The site considered here, on a DinB-like domain-containing protein from the Bacteroidota/Chlorobiota group, posed a problem of mixed chemistry. Aromatic rings and histidines lay close to both acidic and basic side chains, so a binder had to cover nonpolar surface while accommodating charges of either sign. A 71-residue helical minibinder was varied against this site. None of the binders was made or assayed, and all structures and binding effects are computed predictions.

Target sequence: MLKRSELEFIPEYFGNYINELEDLELSEALINYGPDLFRKEYTALEKAGDIIYAENKWTIKQIIQHIIDSERVFLYRALCFARGDKTELPSFDENSYAEMSESNRRDLDELITEFESVRTSGILLYNSFSLEMLNRTGICYNKKISPAAIGFVIAGHTLHHYKVIKDRYIPLI

Starting binder sequence: SRLSLAERRRAAVEEAAAELARRFIARYGSGKDATNEEIVAFMNEFIDKDFDIDDPFDQLRVFDLLVGLLR

The predicted pose of the binder on its target:
Amino acid sequence: MLKRSELEFIPEYFGNYINELEDLELSEALINYGPDLFRKEYTALEKAGDIIYAENKWTIKQIIQHIIDSERVFLYRALCFARGDKTELPSFDENSYAEMSESNRRDLDELITEFESVRTSGILLYNSFSLEMLNRTGICYNKKISPAAIGFVIAGHTLHHYKVIKDRYIPLI
Amino acid sequence: SRLSLAERRRAAVEEAAAELARRFIARYGSGKDATNEEIVAFMNEFIDKDFDIDDPFDQLRVFDLLVGLLR
Repeated sequence: MLKRSELEFIPEYFGNYINELEDLELSEALINYGPDLFRKEYTALEKAGDIIYAENKWTIKQIIQHIIDSERVFLYRALCFARGDKTELPSFDENSYAEMSESNRRDLDELITEFESVRTSGILLYNSFSLEMLNRTGICYNKKISPAAIGFVIAGHTLHHYKVIKDRYIPLI
Repeated sequence: SRLSLAERRRAAVEEAAAELARRFIARYGSGKDATNEEIVAFMNEFIDKDFDIDDPFDQLRVFDLLVGLLR
């Protein structure tokens, strides 16, 4: 499977998060930058509870729910483009989704378990893609993107939020 | 105010884009010919530090709004 450095095209601005990844193959990136990051920190995340590190920030549960929701949307986009669907796909309102999810009512274990399931489904989907499928492109949010690039965005987005939690939430407990 | 969290975060995105556009024009005179790479670099100086926007999707929205305001 492609390495990050072998991407033909990096979506505008998302390069900030893709380029911070180690130069791994996509399958390795999806394993390394996934729910295990949160499972390993479970005790600290539970202890942090509903802490926010600044005004207008999400709780840890809202961040994890946002990762899950975003990944489902990303996986749908990757599927469509890999299948040659040329339909221009809309953005989604992630702030509205985080608010309407009511994720703070959920158990942390339930959220991480859901994340594990979604990531496993995503890994299986990506393992089914040929190199040709990985390099197909479509338009989403007015940006040209491929299933390969989406896969690294999935990994990088998870790593980003993990770093935010690790660096800004955990020190406050 | 009585805004929801989602509404407050959306407002912060819009305010950041407007202020960044003003700062860009103040520094460079115009944004009409600015490349996306130049705009990203400019945003990265301020977006987390000055505007407290740490979320990649919110930052992407600021980028898209900023491009529209400059061009």

In the starting model, the binder's first helix lay against target N56, D93, N95 and E99, and its second ran past target E12, Y13, N16 and R168. An acidic loop then led into the third helix, which met the aromatic and histidine side chains of the site. Each mutant was compared with the template, meaning the best design obtained up to that point. All mutations were in the binder.

Judged against the template, the D58N mutant was predicted to have a looser hold on the target. Binder D58, in the first turn of the third helix, had hydrogen-bonded to target N95 while lying near the like charge of target E94. Asparagine kept the bond and removed the apparent repulsion, so the contacts did not explain the loss. An aspartate near the start of a helix can stabilize it, and that role may have been lost. D58 was retained.

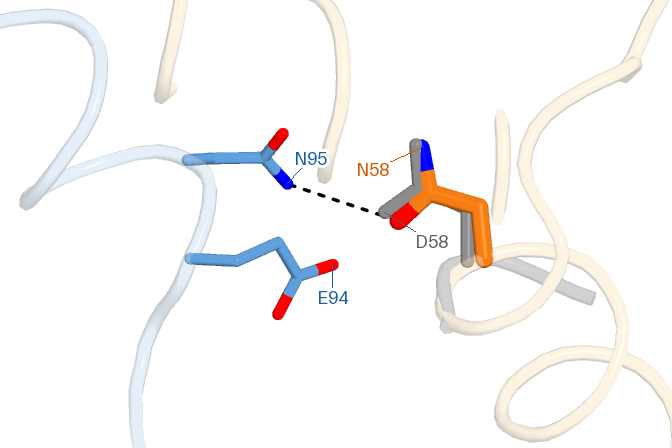
D58N beside target E94 and N95, with the old side chain in gray, the new one in orange and target residues in blue. In every panel, a dashed line is a polar contact in that particular model; the text goes by what most predictions agree on, which may be fewer bonds.

The D58K mutant's predicted grip was far looser than the template's. Lysine might in principle have paired with target E94, but the complex could not be modelled with confidence, and no new contacts could be assigned. Together with D58N, this suggested that the negative charge was useful despite its acidic neighbor.

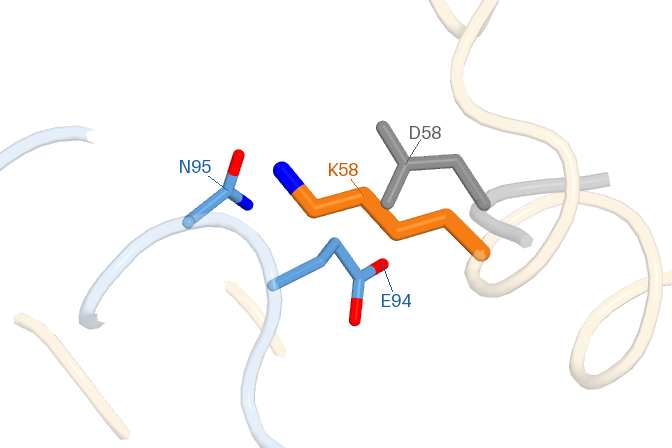
D58K with target E94 and N95.

Grafting P56M onto the template improved its predicted grip. The proline at the start of the binder's third helix had rested against target Y17, H157 and H160. Methionine gave up H160, kept Y17 and H157, and reached F14, F74 and V153, while its backbone hydrogen-bonded to target Y13. The long, flexible side chain probably filled a hydrophobic recess that the compact proline ring could not enter. This mutant became the template.

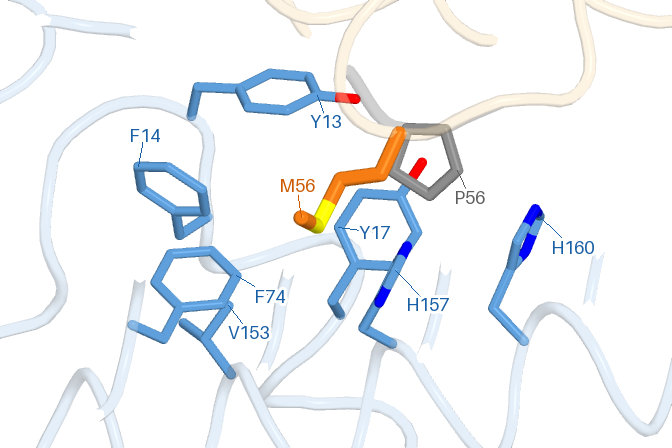
P56M among target Y13, F14, Y17, F74, V153, H157 and H160.

N36K with F57H made predicted binding much weaker. In the binder's second helix, K36 replaced a hydrogen bond to target E12 with a salt bridge. In the third helix, F57 had been surrounded by target H66, S70, F74, F92, E94, Y141 and H157. Histidine hydrogen-bonded to S70 but no longer reached Y141 or H157. A smaller, polar ring in this largely aromatic pocket was a plausible cause, although neither mutation was examined alone. Both were discarded.

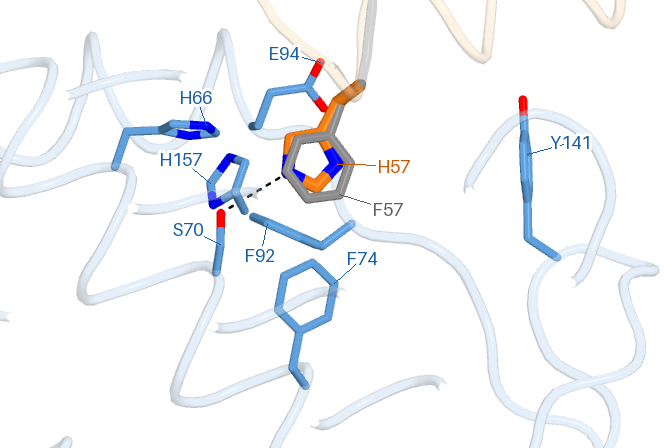
F57H among target H66, S70, F74, F92, E94, Y141 and H157.

Relative to the template, the D64N mutant's computed hold was looser. Binder D64, farther along the third helix, had formed a salt bridge with target K143. Asparagine made only a hydrogen bond to that lysine, and binder L60 also lost its packing against it. Because the two side chains are nearly the same shape, the result pointed to the charge as the useful feature, and D64 stayed.

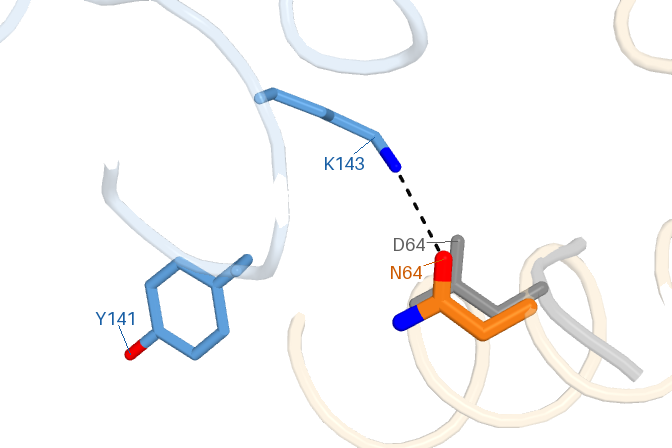
D64N with target Y141 and K143.

The D52W mutant's modelled grip was neither appreciably tighter nor looser than before. In the binder's acidic loop, D52 had engaged target K57 through a salt bridge and a backbone hydrogen bond. Tryptophan preserved the backbone bond and lay against target Y53, A54 and K57. The added packing may have offset the lost ion pair, and the template was left as it was.

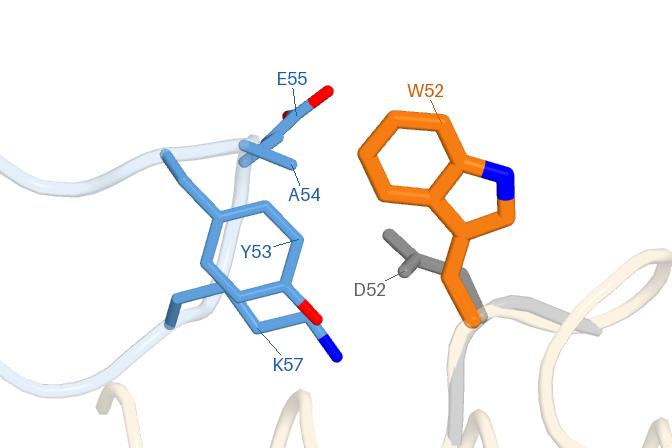
D52W beside target Y53, A54, E55 and K57.

Introducing D55Y greatly loosened the template's predicted grip. Binder D55, just ahead of the third helix, had packed against target W58 and hydrogen-bonded to target H66 and H161. Tyrosine lost these bonds, instead packing against target K57, W58 and H161 and bonding to target Y169 and the W58 backbone. Contacts also disappeared between binder S4 and target E99, binder D48 and target R168, and binder F57 and target H157. The bulky ring apparently shifted the binder at a spot suited to a short hydrogen-bond acceptor. It was not kept.

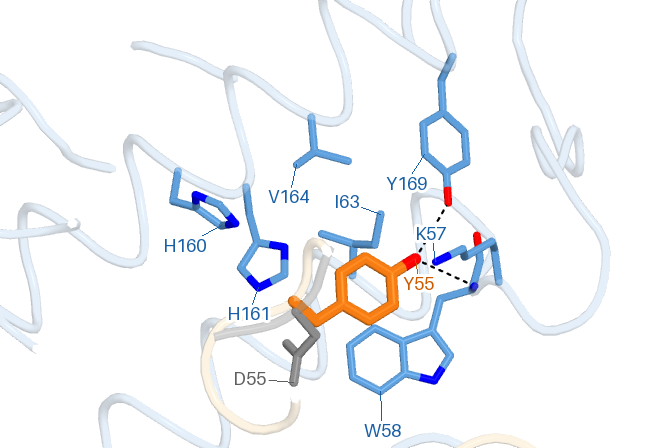
D55Y among target K57, W58, I63, H160, H161, V164 and Y169.

M56H was predicted to weaken binding sharply. Histidine packed against target Y17 and H160 and hydrogen-bonded to both, but it abandoned target F14, F74, V153 and H157, which methionine had reached. Like proline, it stayed near H160 and outside the hydrophobic recess. This supported the inference that nonpolar reach mattered at this position, and M56 remained.

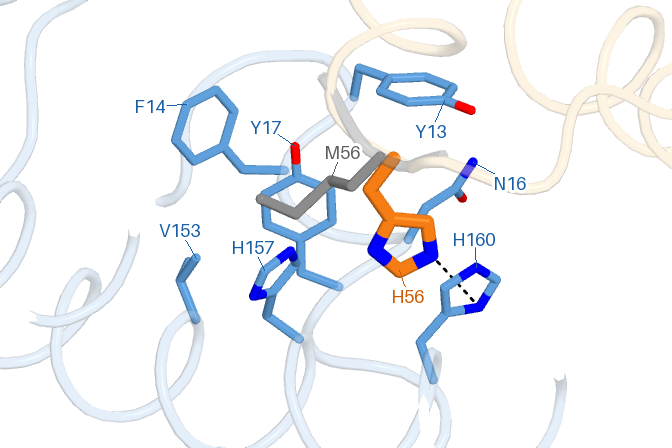
M56H among target Y13, F14, N16, Y17, V153, H157 and H160.

Compared with the template, the A11L/K32E mutant had a predicted hold that was about equally firm. Neither position 11, in the binder's first helix, nor position 32, in the loop after it, touched the target consistently before or after mutation. The added bulk and reversed charge presumably lay too far from the interface to matter, and neither was adopted.

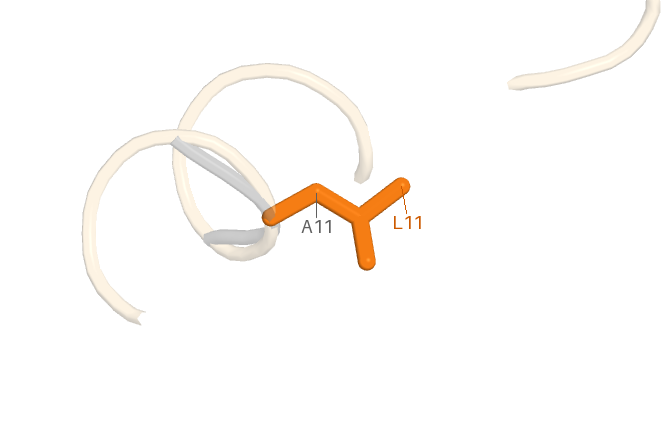
A11L, with no target residue near enough to be drawn.

The grip computed for the F57N/L60H mutant was far looser than before. Binder F57 had filled the aromatic pocket, and binder L60, a helical turn away, had packed against target Y13, F14, Y141 and K143. With both made polar, no reliable bound arrangement emerged. Loss of hydrophobic surface from the third helix was the likely reason, but the share of each mutation was unknown. The template kept both original residues.

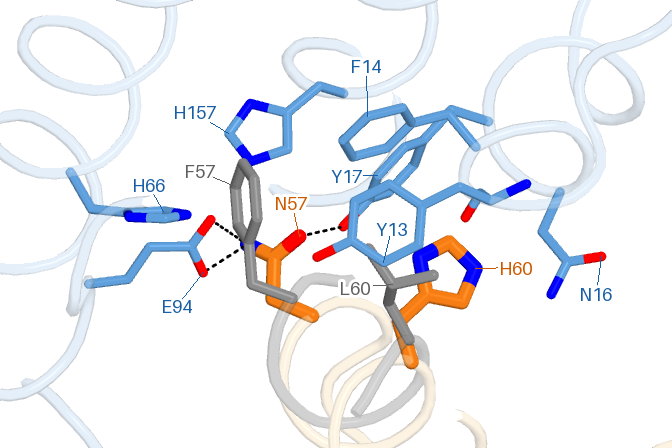
F57N and L60H with target Y13, F14, N16, Y17, H66, E94 and H157.

Placing F57M and D64S in the template loosened its modelled grip. Binder M57 still met target H66, F74, F92 and E94, but not S70, Y141 or H157, and binder M56 slipped away from target F14 and F74. Binder S64 made no lasting contact, forfeiting the salt bridge to target K143. Either incomplete filling of the pocket or the missing charge could have accounted for the result, and the pair was dropped.

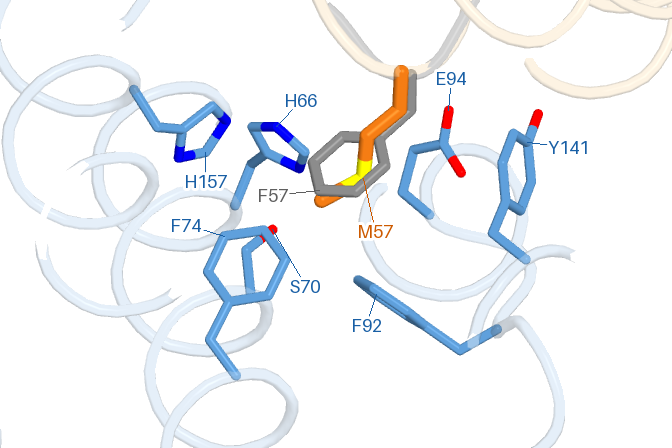
F57M among target H66, S70, F74, F92, E94, Y141 and H157.

N36R combined with D54G made predicted binding weaker. Binder R36 formed a salt bridge with target E12 but also approached the like charge of target K143. In the binder's loop, D54 had hydrogen-bonded to target Y53 and paired with target K57 and R168, whereas glycine retained only the backbone bond to target H160. Target R168 also lost binder D48 as a partner and gained binder D52. Both the new repulsion and the disrupted loop contacts may have contributed, and neither mutation was carried forward.

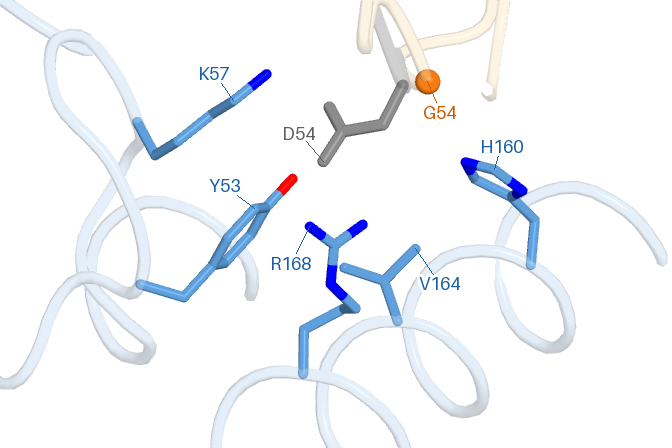
D54G with target Y53, K57, H160, V164 and R168.

Set against the template, the S1G/F63Y mutant's predicted hold was firmer. The binder's first residue had no persistent target contact as serine or glycine. In the third helix, Y63 preserved the phenylalanine's packing against target E12, Y13 and K143 and added a hydrogen bond to E12. Elsewhere, binder D54 lost its salt bridge to target R168 while packing against target K57 and V164, and binder Q59 parted from target Y13. A hydroxyl placed beside a carboxylate offered a reasonable explanation for the gain, though F63Y was not isolated. Both mutations entered the template.

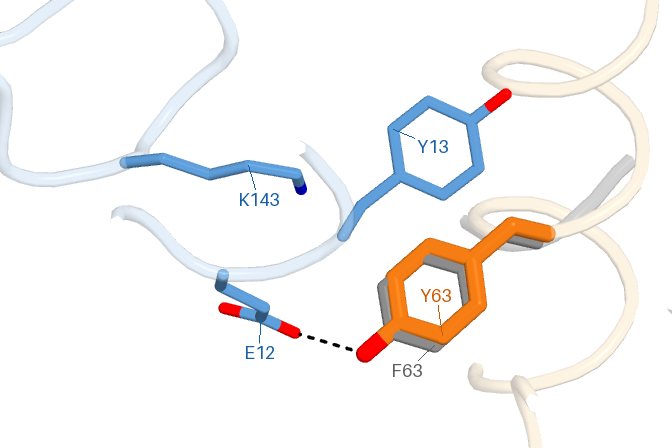
F63Y with target E12, Y13 and K143.

The K32E/E37A mutant's expected grip was essentially no tighter or looser than before. Binder position 37, in the second helix, lacked a stable target contact with either side chain, as did position 32. Binder D54 regained its salt bridge to target R168 and stopped packing against target K57, with no evident net effect. The template did not change.

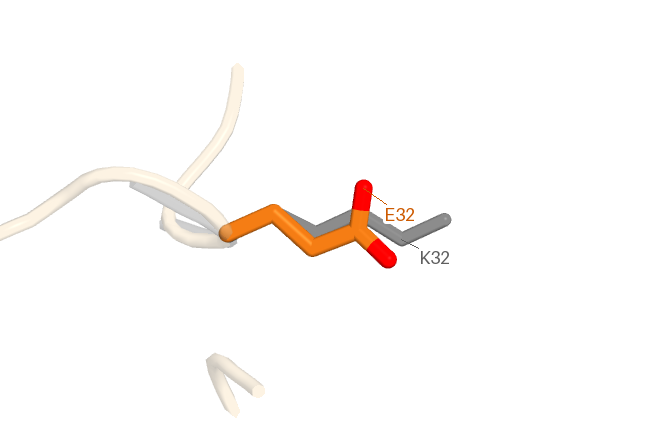
K32E, with no target residue within drawing range.

Grafting D64Q onto the template loosened its predicted grip. Glutamine only grazed target Y141 and K143, and the salt bridge to the lysine was gone. A longer neutral amide thus fared like the shorter one, reinforcing the inference that this position needed a negative charge. D64 was again retained.

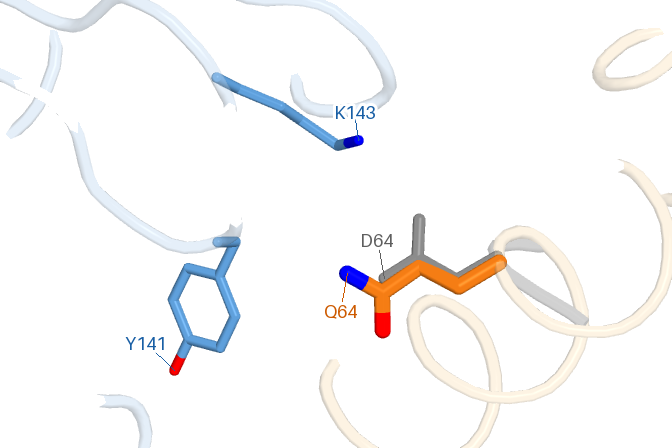
D64Q with target Y141 and K143.

M43Y together with D48G made computed binding far weaker. Both lay in the binder's second helix. Y43 packed against target Y13 as methionine had, but binder V40 lost its contact with that residue, and binder F57 lost target H157. G48 could not form the aspartate's salt bridge to target R168. The lost ion pair, a helix destabilized by glycine and crowding by the new ring were all possible causes that could not be separated. Neither mutation was kept.

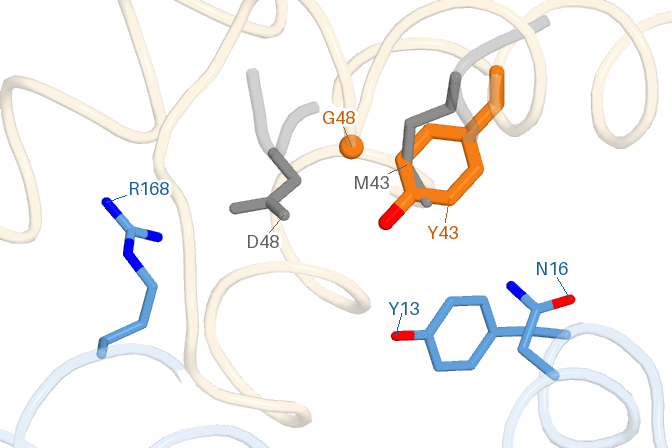
M43Y and D48G with target Y13, N16 and R168.

Judged against the template, the D55S/Y63H mutant's modelled hold was much looser. Binder S55 merely brushed target W58 and the nearby histidines, without the aspartate's hydrogen bonds to H66 and H161. Binder H63 still packed against target E12 and Y13 but lost the bond to E12 and the contact with K143. The salt bridge from binder D48 to target R168 and the backbone bond from binder M56 to target Y13 also disappeared. As with D55Y, the histidine bonds were missing, although Y63H may have shared responsibility here. Both mutations were discarded.

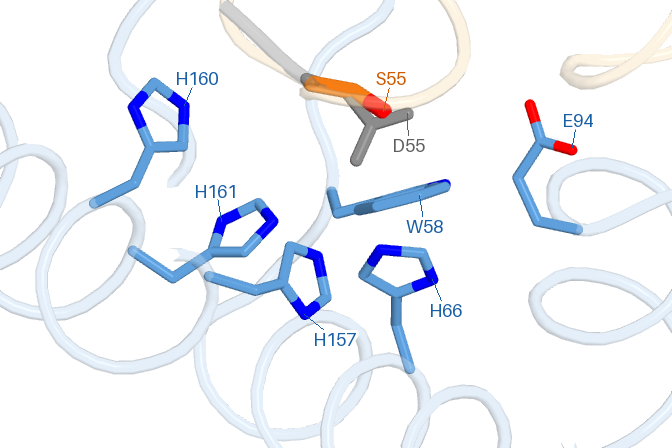
D55S among target W58, H66, E94, H157, H160 and H161.

The E37A mutant's predicted grip was about the same as before. Neither side chain engaged the target steadily, and binder D54 again exchanged packing against target K57 for a salt bridge to target R168. This matched the K32E/E37A result and suggested that the glutamate contributed little. The template was unchanged.

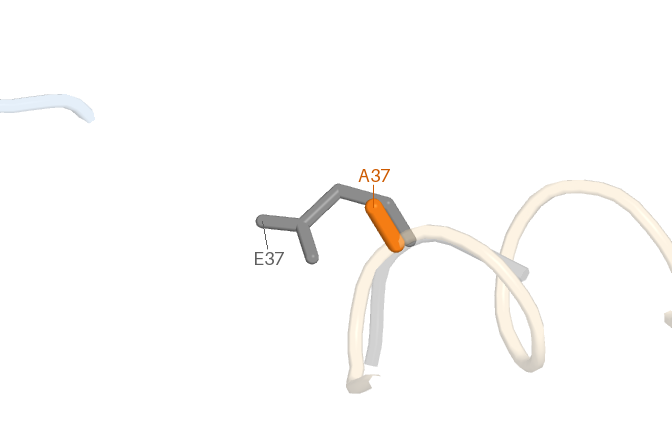
E37A, with no target residue close enough to be shown.

The best design overall carried S1G, P56M and F63Y. It was predicted to bind far better than the starting design, and its interface was modelled with confidence.

Final binder sequence: GRLSLAERRRAAVEEAAAELARRFIARYGSGKDATNEEIVAFMNEFIDKDFDIDDMFDQLRVYDLLVGLLR

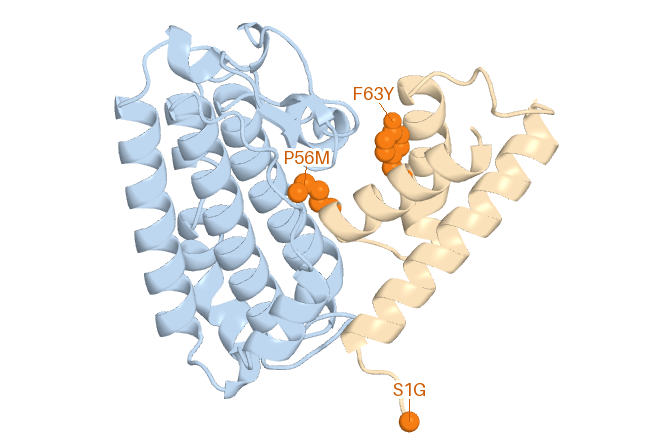
The whole final complex, with the target in pale blue, the binder in pale orange and side chains that differ from the start as orange spheres.

Taken together, the predictions favored an interface carried by the binder's third helix and the loop before it. They favored a long, flexible nonpolar side chain at position 56, reaching target F14, F74 and V153, and aspartates at 55 for target H66 and H161, at 64 for target K143, and at 58 despite the nearby target E94. On the less direct evidence of paired mutations, they favored phenylalanine at 57 in the aromatic pocket, leucine at 60, tyrosine at 63 for target E12, and aspartates at 48 and 54 facing the target's basic residues. Binder positions 11, 32, 37 and 52 tolerated the changes tried. The predictions argued against polar side chains in the hydrophobic contacts at 56, 57 and 60, a bulky ring at 55, and removal of the negative charge at 58 or 64.